# Nanobody replacements against a HIT domain-containing protein

The target is a HIT domain-containing protein.

Target sequence: MPETPQQLYERVADALQMPPLEEWDSWPFEGDIRPKRLHPPEPEPRIQGQDGVDCGACSKPDSEYLWANERWRLMAPEPSGLPVIVLLEPRAHHAGPADLPDDLAREQGVMLGLVERAVLSVGEIARVHIGRWGEGAEHLHWWFIARPAEFGQLRSSFAEIWDSVLPPTPTDVWQDNLARVVRHLEAHAPA

Starting nanobody sequence: EVQLLESGGGEVQPGGSLRLSCAASGFTVNIHFMSWYRQAPGKQREWVSTINVIGGTKYAESVKGRFTISRDNAKNTLYLQMSSLRAEDTAVYYCAKGASAPGMGRYGFSSWGQGTLVTVKP

Predicted starting complex, target first:
Amino acid sequence: MPETPQQLYERVADALQMPPLEEWDSWPFEGDIRPKRLHPPEPEPRIQGQDGVDCGACSKPDSEYLWANERWRLMAPEPSGLPVIVLLEPRAHHAGPADLPDDLAREQGVMLGLVERAVLSVGEIARVHIGRWGEGAEHLHWWFIARPAEFGQLRSSFAEIWDSVLPPTPTDVWQDNLARVVRHLEAHAPA
Amino acid sequence: EVQLLESGGGEVQPGGSLRLSCAASGFTVNIHFMSWYRQAPGKQREWVSTINVIGGTKYAESVKGRFTISRDNAKNTLYLQMSSLRAEDTAVYYCAKGASAPGMGRYGFSSWGQGTLVTVKP
């Protein structure tokens, strides 16, 4: 049987342990650290746009996106340490990949490949990390996070932490990188 | 604190020109989507124009060819150059900072100024 949240908490709360961080080449910090105390389970809060109510993405006009077609829209967060981060959303409100109608689900695969190629087209990018978490907003959004060439130290799940540790990409460089992504989509995306 | 302060409104004859300004503080204009909206008496607020983070501009059909959005990064200021003004352009014009992209699951919401009145005389 699956553990209840309370059963899980009771099993692990006094048994937290440190992984061997010194052996993790990509871990961005050094020094002595310890795990924070694990808090007991609590009810799941509502997230932004849950059930389509007051959804920020649904109310945002196309003019506030870098690129859009009939079914998809692309945006970017503020400049940060990694050279390119973009988000891909379906235009229609869907909570996740499991909720997409068949035509959008098929096109999602095409779009993931296309946006990855668009990010790679910026140049000096070794990998694009693609993720969906859904923890803050319900409207489906895929993250595309560029790992720069020749920086293996920035690999794996720690890339997002490194994004905060590195100083922000200079504005002109960041703007040029985004322009390259948009040009690629304009040239290759379906109408 | 994010602040947006519109100015440059006033009365103008049909066919005339005005330049609106929006002085921004608490954030950097050129790394955000910046928009102009307007609200005529008794009507809903409507989108006028947006400049995106890579310099791309878009305009409502009703203002295309007559209005130009721009920014001055050194002054952290957004502009709307309006020409060939018509009576239907009479409205309070608002500057808006676009909503933030969701970072780590968060959404920001748009911020607005208090507006500047443009009146095109009959």
């Amino acid at each position: 049987m699956p553990e209840t949240p309370q059963q899980l908490y009771e099993r692990v709360a006094d048994a937290l342990q440190m992984p061997p961080l010194e052996e993790w080449d990509s871990w961005p910090f050094e020094g002595d650290i310890r795990p924070k105390r694990l808090h007991p389970p609590e009810p799941e809060p509502r997230i932004q746009g849950q059930d389509g109510v007051d959804c920020g993405a649904c109310s945002k006009p196309d003019s506030e996106y870098l690129w859009a077609n009939e079914r998809w829209r692309l945006m970017a967060p503020e400049p940060s340490g990694l050279p390119v981060i973009v988000l891909l959303e379906p235009r229609a409100h869907h909570a996740g990949p499991a909720d997409l109608p068949d035509d959008l689900a098929r096109e999602q695969g095409v779009m993931l490949g296309l946006v990855e190629r668009a990010v790679l087209s910026v140049g000096e990018i070794a990998r694009v990390h693609i993720g969906r978490w859904g923890e803050g907003a319900e409207h489906l959004h895929w993250w595309f996070i560029a790992r720069p060439a020749e920086f293996g130290q920035l690999r794996s799940s720690f890339a997002e932490i490194w994004d905060s540790v590195l100083p922000p990409t200079p504005t002109d460089v960041w703007q040029d990188n985004l322009a390259r992504v948009v040009r690629h989509l304009e040239a290759h995306a379906p109408a | 604190e994010v602040q947006l302060l519109e100015s440059g409104g006033g009365e103008v004859q049909p066919g005339g020109s005005l330049r609106l300004s929006c002085a921004a503080s608490g954030f950097t204009v050129n790394i955000h989507f910046m928009s102009w909206y307007r609200q005529a008496p008794g009507k809903q607020r409507e989108w006028v124009s947006t400049i995106n983070v890579i310099g791309g501009t878009k305009y409502a059909e009703s203002v295309k060819g007559r209005f130009t959005i721009s920014r001055d990064n050194a002054k952290n200021t957004l502009y709307l150059q309006m020409s060939s003004l018509r009576a239907e352009d009479t409205a309070v014009y608002y500057c808006a900072k676009g909503a933030s992209a969701p970072g780590m699951g968060r959404y920001g919401f748009s911020s607005w100024g208090q507006g500047t009145l443009v009146t095109v005389k009959p």

All structures and effects on binding are computed predictions, and none has been measured.

## Trial 1: N30D, V53P and M104F

In the starting binder, N30 in CDR1 and V53 in CDR2 make backbone hydrogen bonds to target Q175, and V53 rests against target W174. M104 in CDR3 only grazes target W143 and E160. The predicted outcome of N30D, V53P and M104F is a gain in binding, and this variant becomes the parent sequence.

D30 and P53 keep the earlier contacts, F104 finds no stable partner, and binder H32 loses its hydrogen bond to target E78. These contacts do not explain the gain, although proline may help by stiffening CDR2.

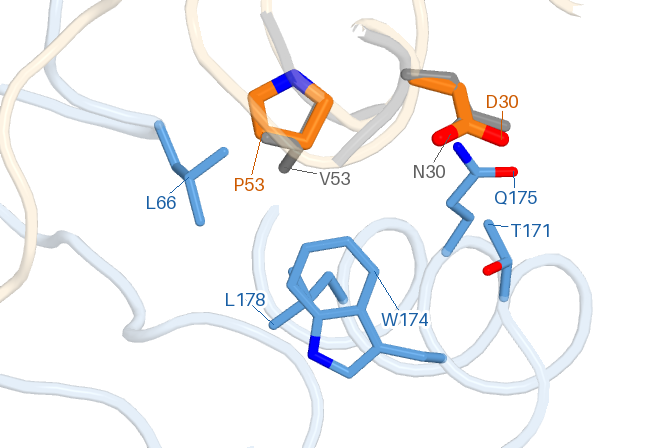
V53P and N30D near target W174 and Q175, with old side chains in gray, new ones in orange and target residues in blue. Dashes in these pictures mark polar contacts in a single prediction; the text follows the consensus of the predictions, so the two can differ.

## Trial 2: K58L, A99W and A101K

Binder K58 lightly touches target S63, A99 brushes target K60 and E64, and A101 sits against target P77 and L87. Predicted binding by the K58L, A99W and A101K variant falls far behind that of the parent sequence, which is retained.

The variant cannot be placed reliably on the target. Lysine at 101 may bring a charge onto a nonpolar patch, and tryptophan at 99 may be too bulky, but neither effect is isolated.

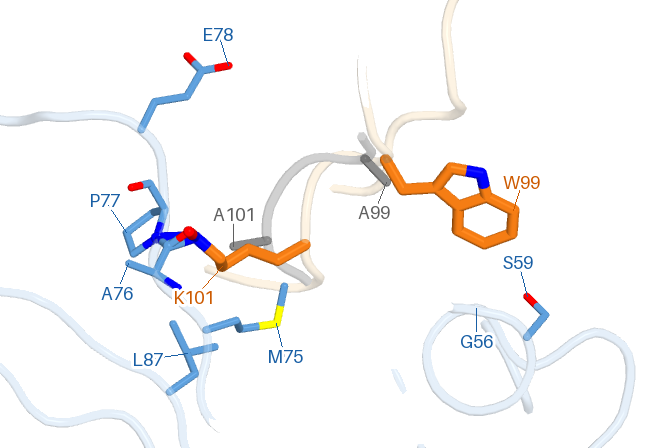
A101K and A99W with target M75, P77, E78 and L87.

## Trial 3: F33G, A101L and Y107F

Binder F33 in CDR1 lies across target E64, Y65 and L66, while A101 meets target P77 and L87. Y107 in CDR3 contacts target Q48, G56, A57 and M75 and hydrogen-bonds to E89. F33G, A101L and Y107F give a much worse predicted binder, so the parent sequence stays.

No dependable bound structure emerges. Glycine removes the whole packing side chain at 33, and phenylalanine at 107 lacks tyrosine's hydrogen-bonding hydroxyl. Either loss could mask the effect of A101L.

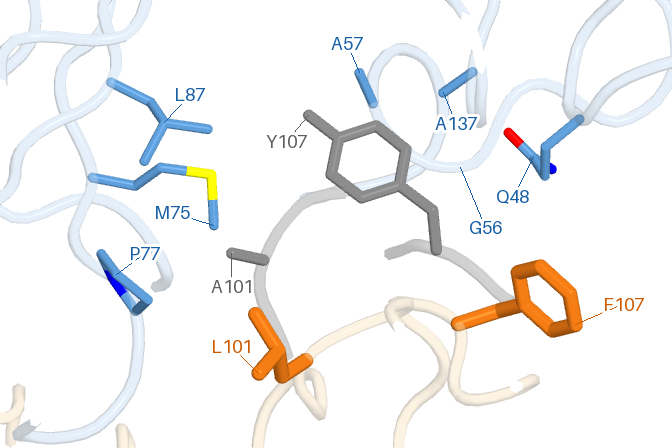
Y107F and A101L overlaid on the parent's pose, near target Q48, M75, P77 and L87.

## Trial 4: F33V, G105H and S110H

Binder F33 covers target E64, Y65 and L66. In CDR3, G105 has no consistent contact and S110 just reaches target E64. With F33V, G105H and S110H, predicted engagement with the target fades sharply, and the parent sequence is kept.

The variant's position on the target is uncertain. Valine is hydrophobic but probably too short to cover the same surface as a phenyl ring, and the histidines may also disturb CDR3.

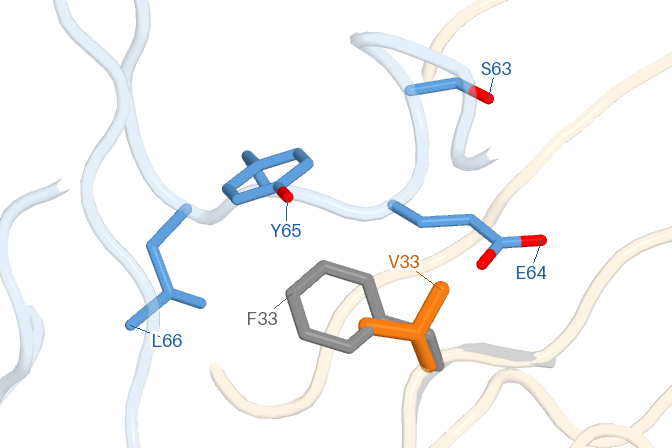
F33V beside target S63, E64, Y65 and L66.

## Trial 5: D30F, F33M and P53N

Binder D30 and P53 form backbone hydrogen bonds to target Q175, P53 leans on target W174, and F33 spans target E64 to L66. With D30F, F33M and P53N, the binder is predicted to bind far less tightly. None of the replacements is carried forward.

The new contacts cannot be read with confidence. Flexible methionine may be a poor substitute for a flat ring, while asparagine gives up both proline's rigidity and its nonpolar surface.

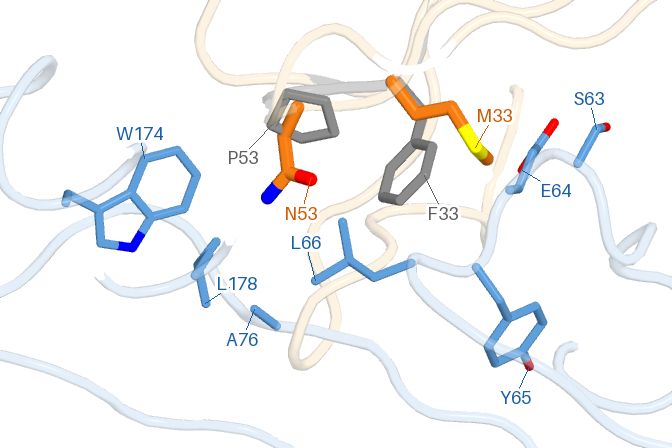
F33M and P53N overlaid on the parent's pose, with target E64, Y65, L66 and W174.

## Trial 6: F33N, P53F and G108T

Binder F33 rests on target E64 to L66, and P53 meets target W174 and Q175. G108 in CDR3 skims target G56 and K60. The computed verdict on F33N, P53F and G108T is that they strongly destabilize binding, so the parent sequence stands.

The model settles on no trustworthy arrangement. A small polar residue at 33 probably covers target L66 poorly, though crowding by F53 or lost flexibility at 108 could contribute.

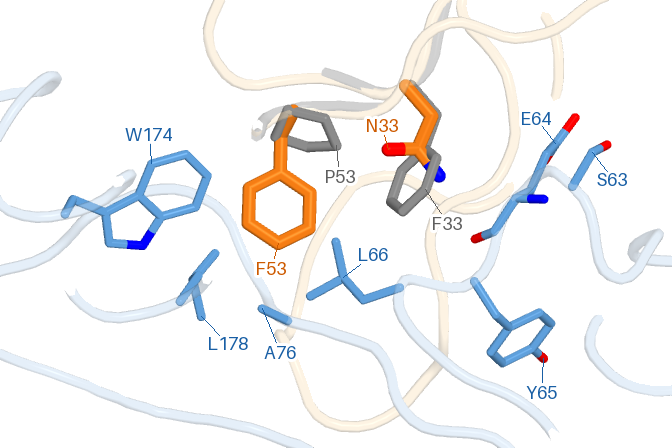
F33N and P53F overlaid on the parent's pose, with target Y65, L66, W174 and L178.

## Trial 7: G98N and Y107P

Both positions lie in the binder's CDR3. G98 has only a glancing contact with target E64, whereas Y107 touches target Q48, G56, A57 and M75 and hydrogen-bonds to E89. The predicted outcome of G98N and Y107P is a gain in binding, and both enter the parent sequence.

N98 packs against target E64 and hydrogen-bonds to it, while P107 makes no lasting contact. Binder H32 and S100 gain hydrogen bonds to target E78, with S100 also packing there, and binder P102 leaves target L87 and H141. CDR3 seems to rearrange, and its new bonds to acidic residues may outweigh the lost tyrosine contacts.

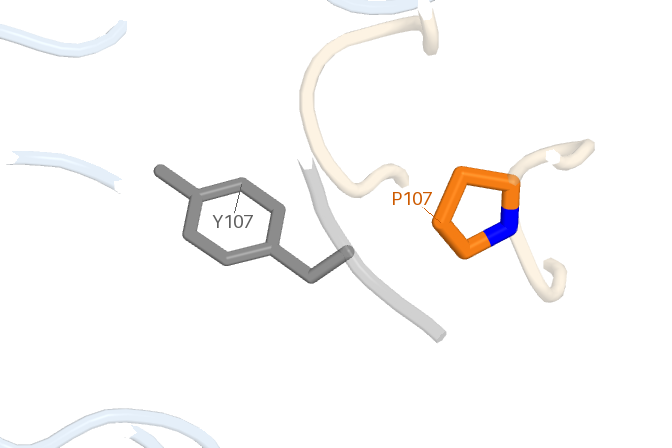
Y107P with the earlier binder overlaid on the new pose and no target residue close enough to draw.

## Trial 8: D30N, H32Y and P53V

Binder D30 and P53 make backbone hydrogen bonds to target Q175, and P53 contacts target W174. H32 in CDR1 packs against and hydrogen-bonds to target E78. Predicted binding by the D30N, H32Y and P53V variant trails far behind that of the parent sequence, which is unchanged.

N30, Y32 and V53 keep the same partners, so the contacts leave the loss unexplained. D30N and P53V undo part of trial 1, which suggests that D30 or P53 matters, but the larger ring at 32 could also be responsible.

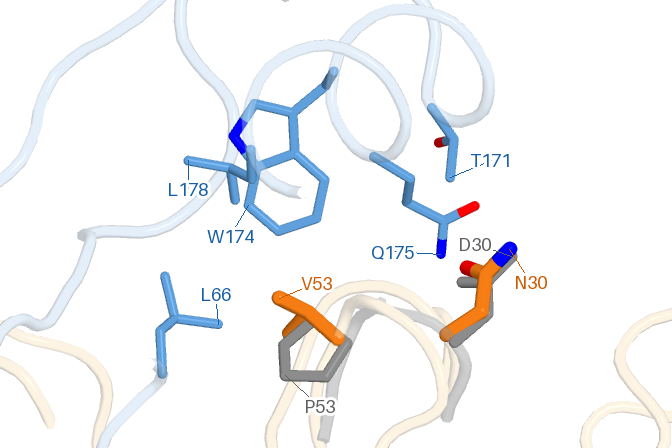
P53V and D30N near target T171, W174 and Q175.

## Trial 9: N52S and G108H

Binder N52 in CDR2 sits against target L66, and G108 now has no regular partner. N52S and G108H make a worse predicted binder, and neither is kept.

S52 no longer holds the contact with target L66. H108 reaches target E78, but binder H32 loses its hydrogen bond to that residue and S100 stops packing against it. Serine is probably too short, and the added histidine may displace more useful contacts.

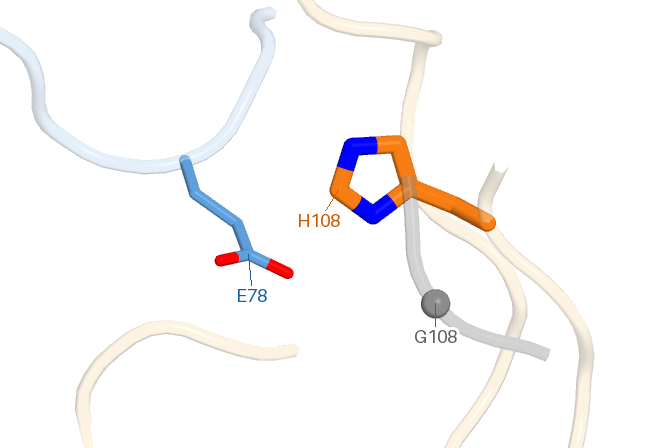
G108H beside target E78.

## Trial 10: D30L and F104H

Binder D30 makes a backbone hydrogen bond to target Q175. In the current parent sequence, F104 nestles among target I85, W143, I145, E160 and D163. The D30L and F104H variant's engagement with the target is expected to fade, so the parent sequence remains.

L30 keeps the backbone bond and adds contact with target T171. H104 hydrogen-bonds to target S164 but gives up phenylalanine's packing. The nonpolar strand residues there likely suit a phenyl ring better than a polar imidazole.

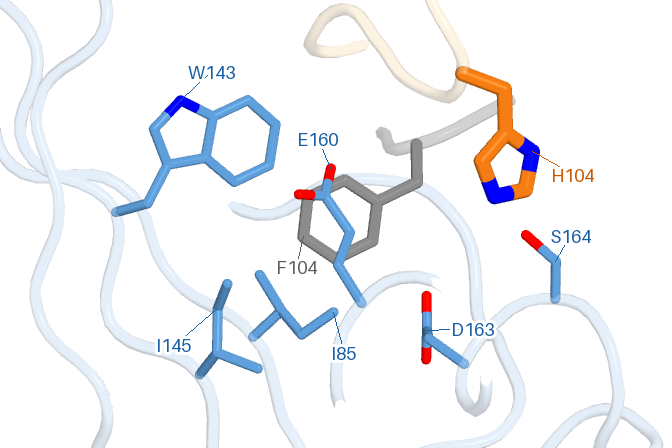
F104H among target I85, W143, I145, E160, D163 and S164.

## Trial 11: D30E and F33V

Binder D30 has its backbone bond to target Q175, and F33 stretches along target S63, E64, Y65 and L66. With D30E and F33V, the modeled binder appears to bind much less tightly, and both replacements are dropped.

E30 packs against target T171 and Q175 and hydrogen-bonds to the latter. V33 reaches only target E64, and binder S100 loses its packing against target E78. The shrunken footprint at 33 is the likelier cause, in line with the earlier trials that remove this ring.

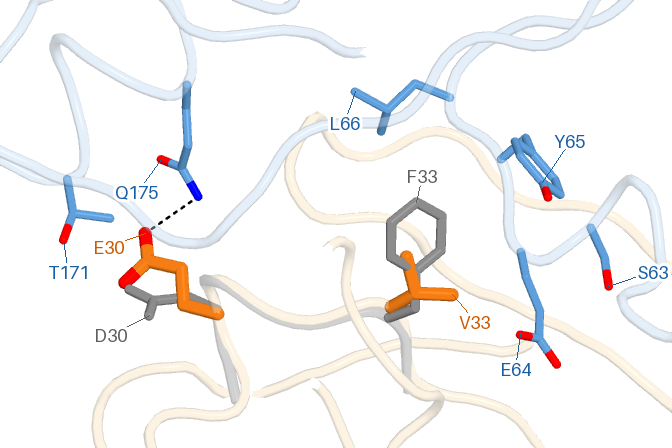
F33V and D30E with target S63 to L66, T171 and Q175.

## Trial 12: P53V, N98G and F104M

These replacements restore starting residues. Binder P53 contacts target W174 and Q175, N98 hydrogen-bonds to target E64, and F104 lies among target I85, W143, I145, E160 and D163. The computed verdict on P53V, N98G and F104M is a large destabilization of binding, and the parent sequence is retained.

No reliable complex is obtained. Glycine cannot supply asparagine's side-chain contacts, valine may loosen CDR2, and methionine may fit less well than a ring. Their shares of the loss cannot be separated.

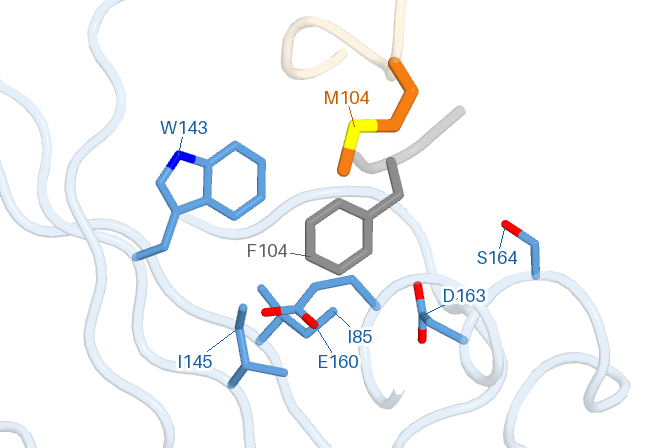
F104M overlaid on the parent's pose, near target I85, W143, I145 and E160.

## Trial 13: A101L, P102K and S110P

In the binder's CDR3, A101 now touches target M75 and A76, P102 rests on target W143, and S110 has no persistent contact. The predicted outcome of A101L, P102K and S110P is a gain in binding, and the variant becomes the parent sequence.

L101 packs against target M75, P77, L87 and W143 and forms a backbone-to-backbone hydrogen bond with target E78. K102 only brushes that glutamate, binder H32 loses its hydrogen bond to it, and P110 has no stable partner. Leucine plausibly fills a hydrophobic patch that alanine only partly covers. A101L is also present in trial 3, where its companion replacements or the different parent may account for the loss.

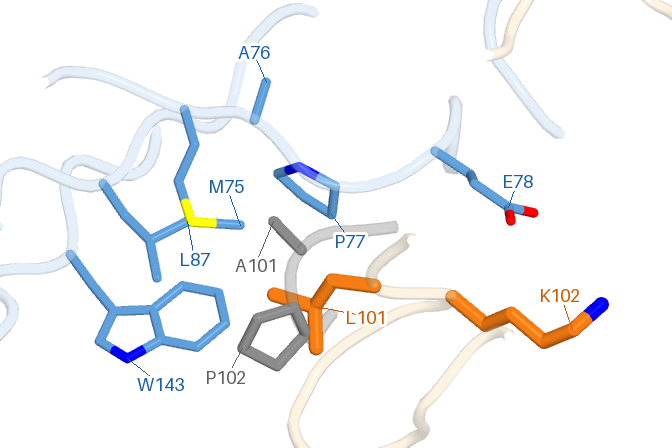
A101L and P102K near target M75, P77, E78, L87 and W143.

## Trial 14: D30R, N52S and L101E

Binder D30 has a backbone bond to target Q175, and N52 touches target L66. L101 occupies the patch formed by target M75, P77, L87 and W143 and bonds to the backbone of E78. Predicted binding by the D30R, N52S and L101E variant falls far short of that of the parent sequence, which stays in place.

R30 adds packing against target T171 and Q175 and further hydrogen bonding to Q175. S52 loses target L66, while E101 keeps leucine's contacts except target L87. Binder H32 regains its bond to target E78, and I54 picks up target L66. The cost of burying a carboxylate on a nonpolar patch may outweigh these additions, though N52S also accompanies the loss in trial 9.

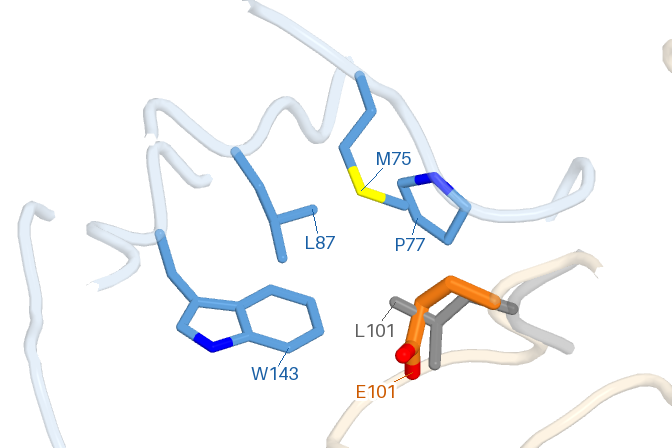
L101E with target M75, P77, L87 and W143.

## Trial 15: I31L, L101Y and F104W

Binder I31 in CDR1 contacts target P79, T171 and W174. L101 lies against target M75, P77 and L87, F104 lies against target I85, I145, E160 and D163, and both touch target W143. I31L, L101Y and F104W yield a far worse predicted binder and are not adopted.

L31 keeps the same partners, but Y101 loses target M75, and W104 trades target I85 and D163 for W133. Binder I54 gains contact with target L66, while S100 no longer packs against target E78. Enlarging both CDR3 side chains may overcrowd the surface they share.

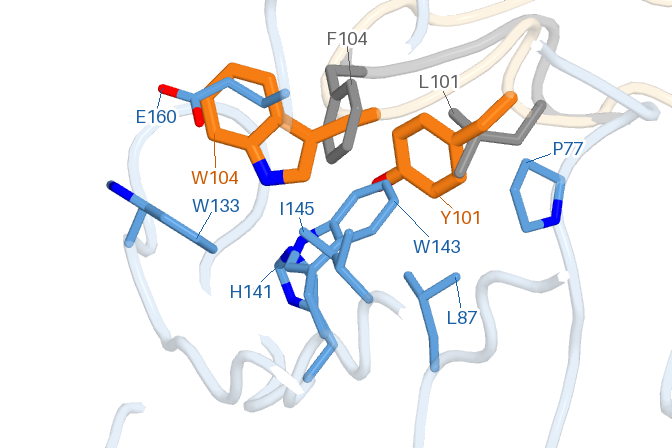
F104W and L101Y near target P77, L87, W133, W143 and I145.

## Trial 16: T50I, I54V and N98Q

In the binder's CDR2, T50 touches target S63, and I54 lies along a target helix at Q175, L178, A179 and V182. Binder N98 packs against and hydrogen-bonds to target E64. The T50I, I54V and N98Q variant's engagement with the target is predicted to weaken, so the parent sequence is kept.

I50 still meets target S63, but binder F33 no longer does. The shorter V54 misses target V182, and the longer Q98 touches target E64 without the hydrogen bond. Side-chain length probably matters at both sites, even when the chemistry is conserved.

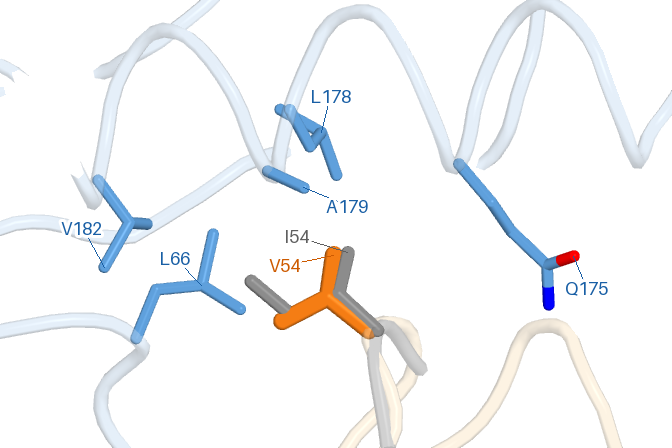
I54V beside target L66, Q175, L178, A179 and V182.

## The final design and what the target favors

The best design is the trial 13 variant, which is predicted to bind far better than the starting nanobody. It carries N30D, V53P, G98N, A101L, P102K, M104F, Y107P and S110P.

Final sequence: EVQLLESGGGEVQPGGSLRLSCAASGFTVDIHFMSWYRQAPGKQREWVSTINPIGGTKYAESVKGRFTISRDNAKNTLYLQMSSLRAEDTAVYYCAKNASLKGFGRPGFPSWGQGTLVTVKP

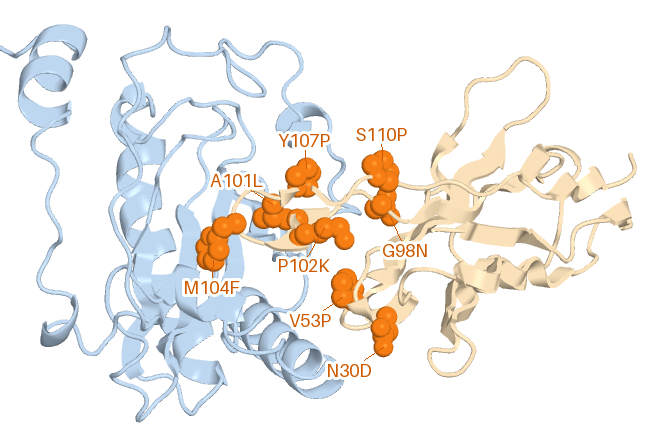
The whole final complex, with the target in pale blue, the binder in pale orange and side chains that differ from the start as orange spheres.

Every trial combines replacements, so preferences at single positions are inferences. In CDR3, the predictions favor leucine at 101 and phenylalanine at 104, which cover the hydrophobic surface around target M75, I85, L87, W143 and I145. They also favor compact hydrogen-bonding side chains beside the target's acidic loop residues, with binder N98 at target E64 and binder S100 at target E78.

In CDR1 and CDR2, the predictions favor the aromatic F33 across target S63 to L66, N52 against target L66, the nonpolar I31 and P53 against target W174, and I54 reaching along the helix to target V182. Binder position 30 bonds to target Q175 with every side chain that gives a clear structure, and no variant with extra contacts there improves on its parent.

The predictions argue against removing the ring at binder position 33, replacing the proline at 53, shortening 52 or 54, or lengthening 98. They also disfavor a charge at 101, a polar ring at 104, and larger aromatics at 101 and 104 together.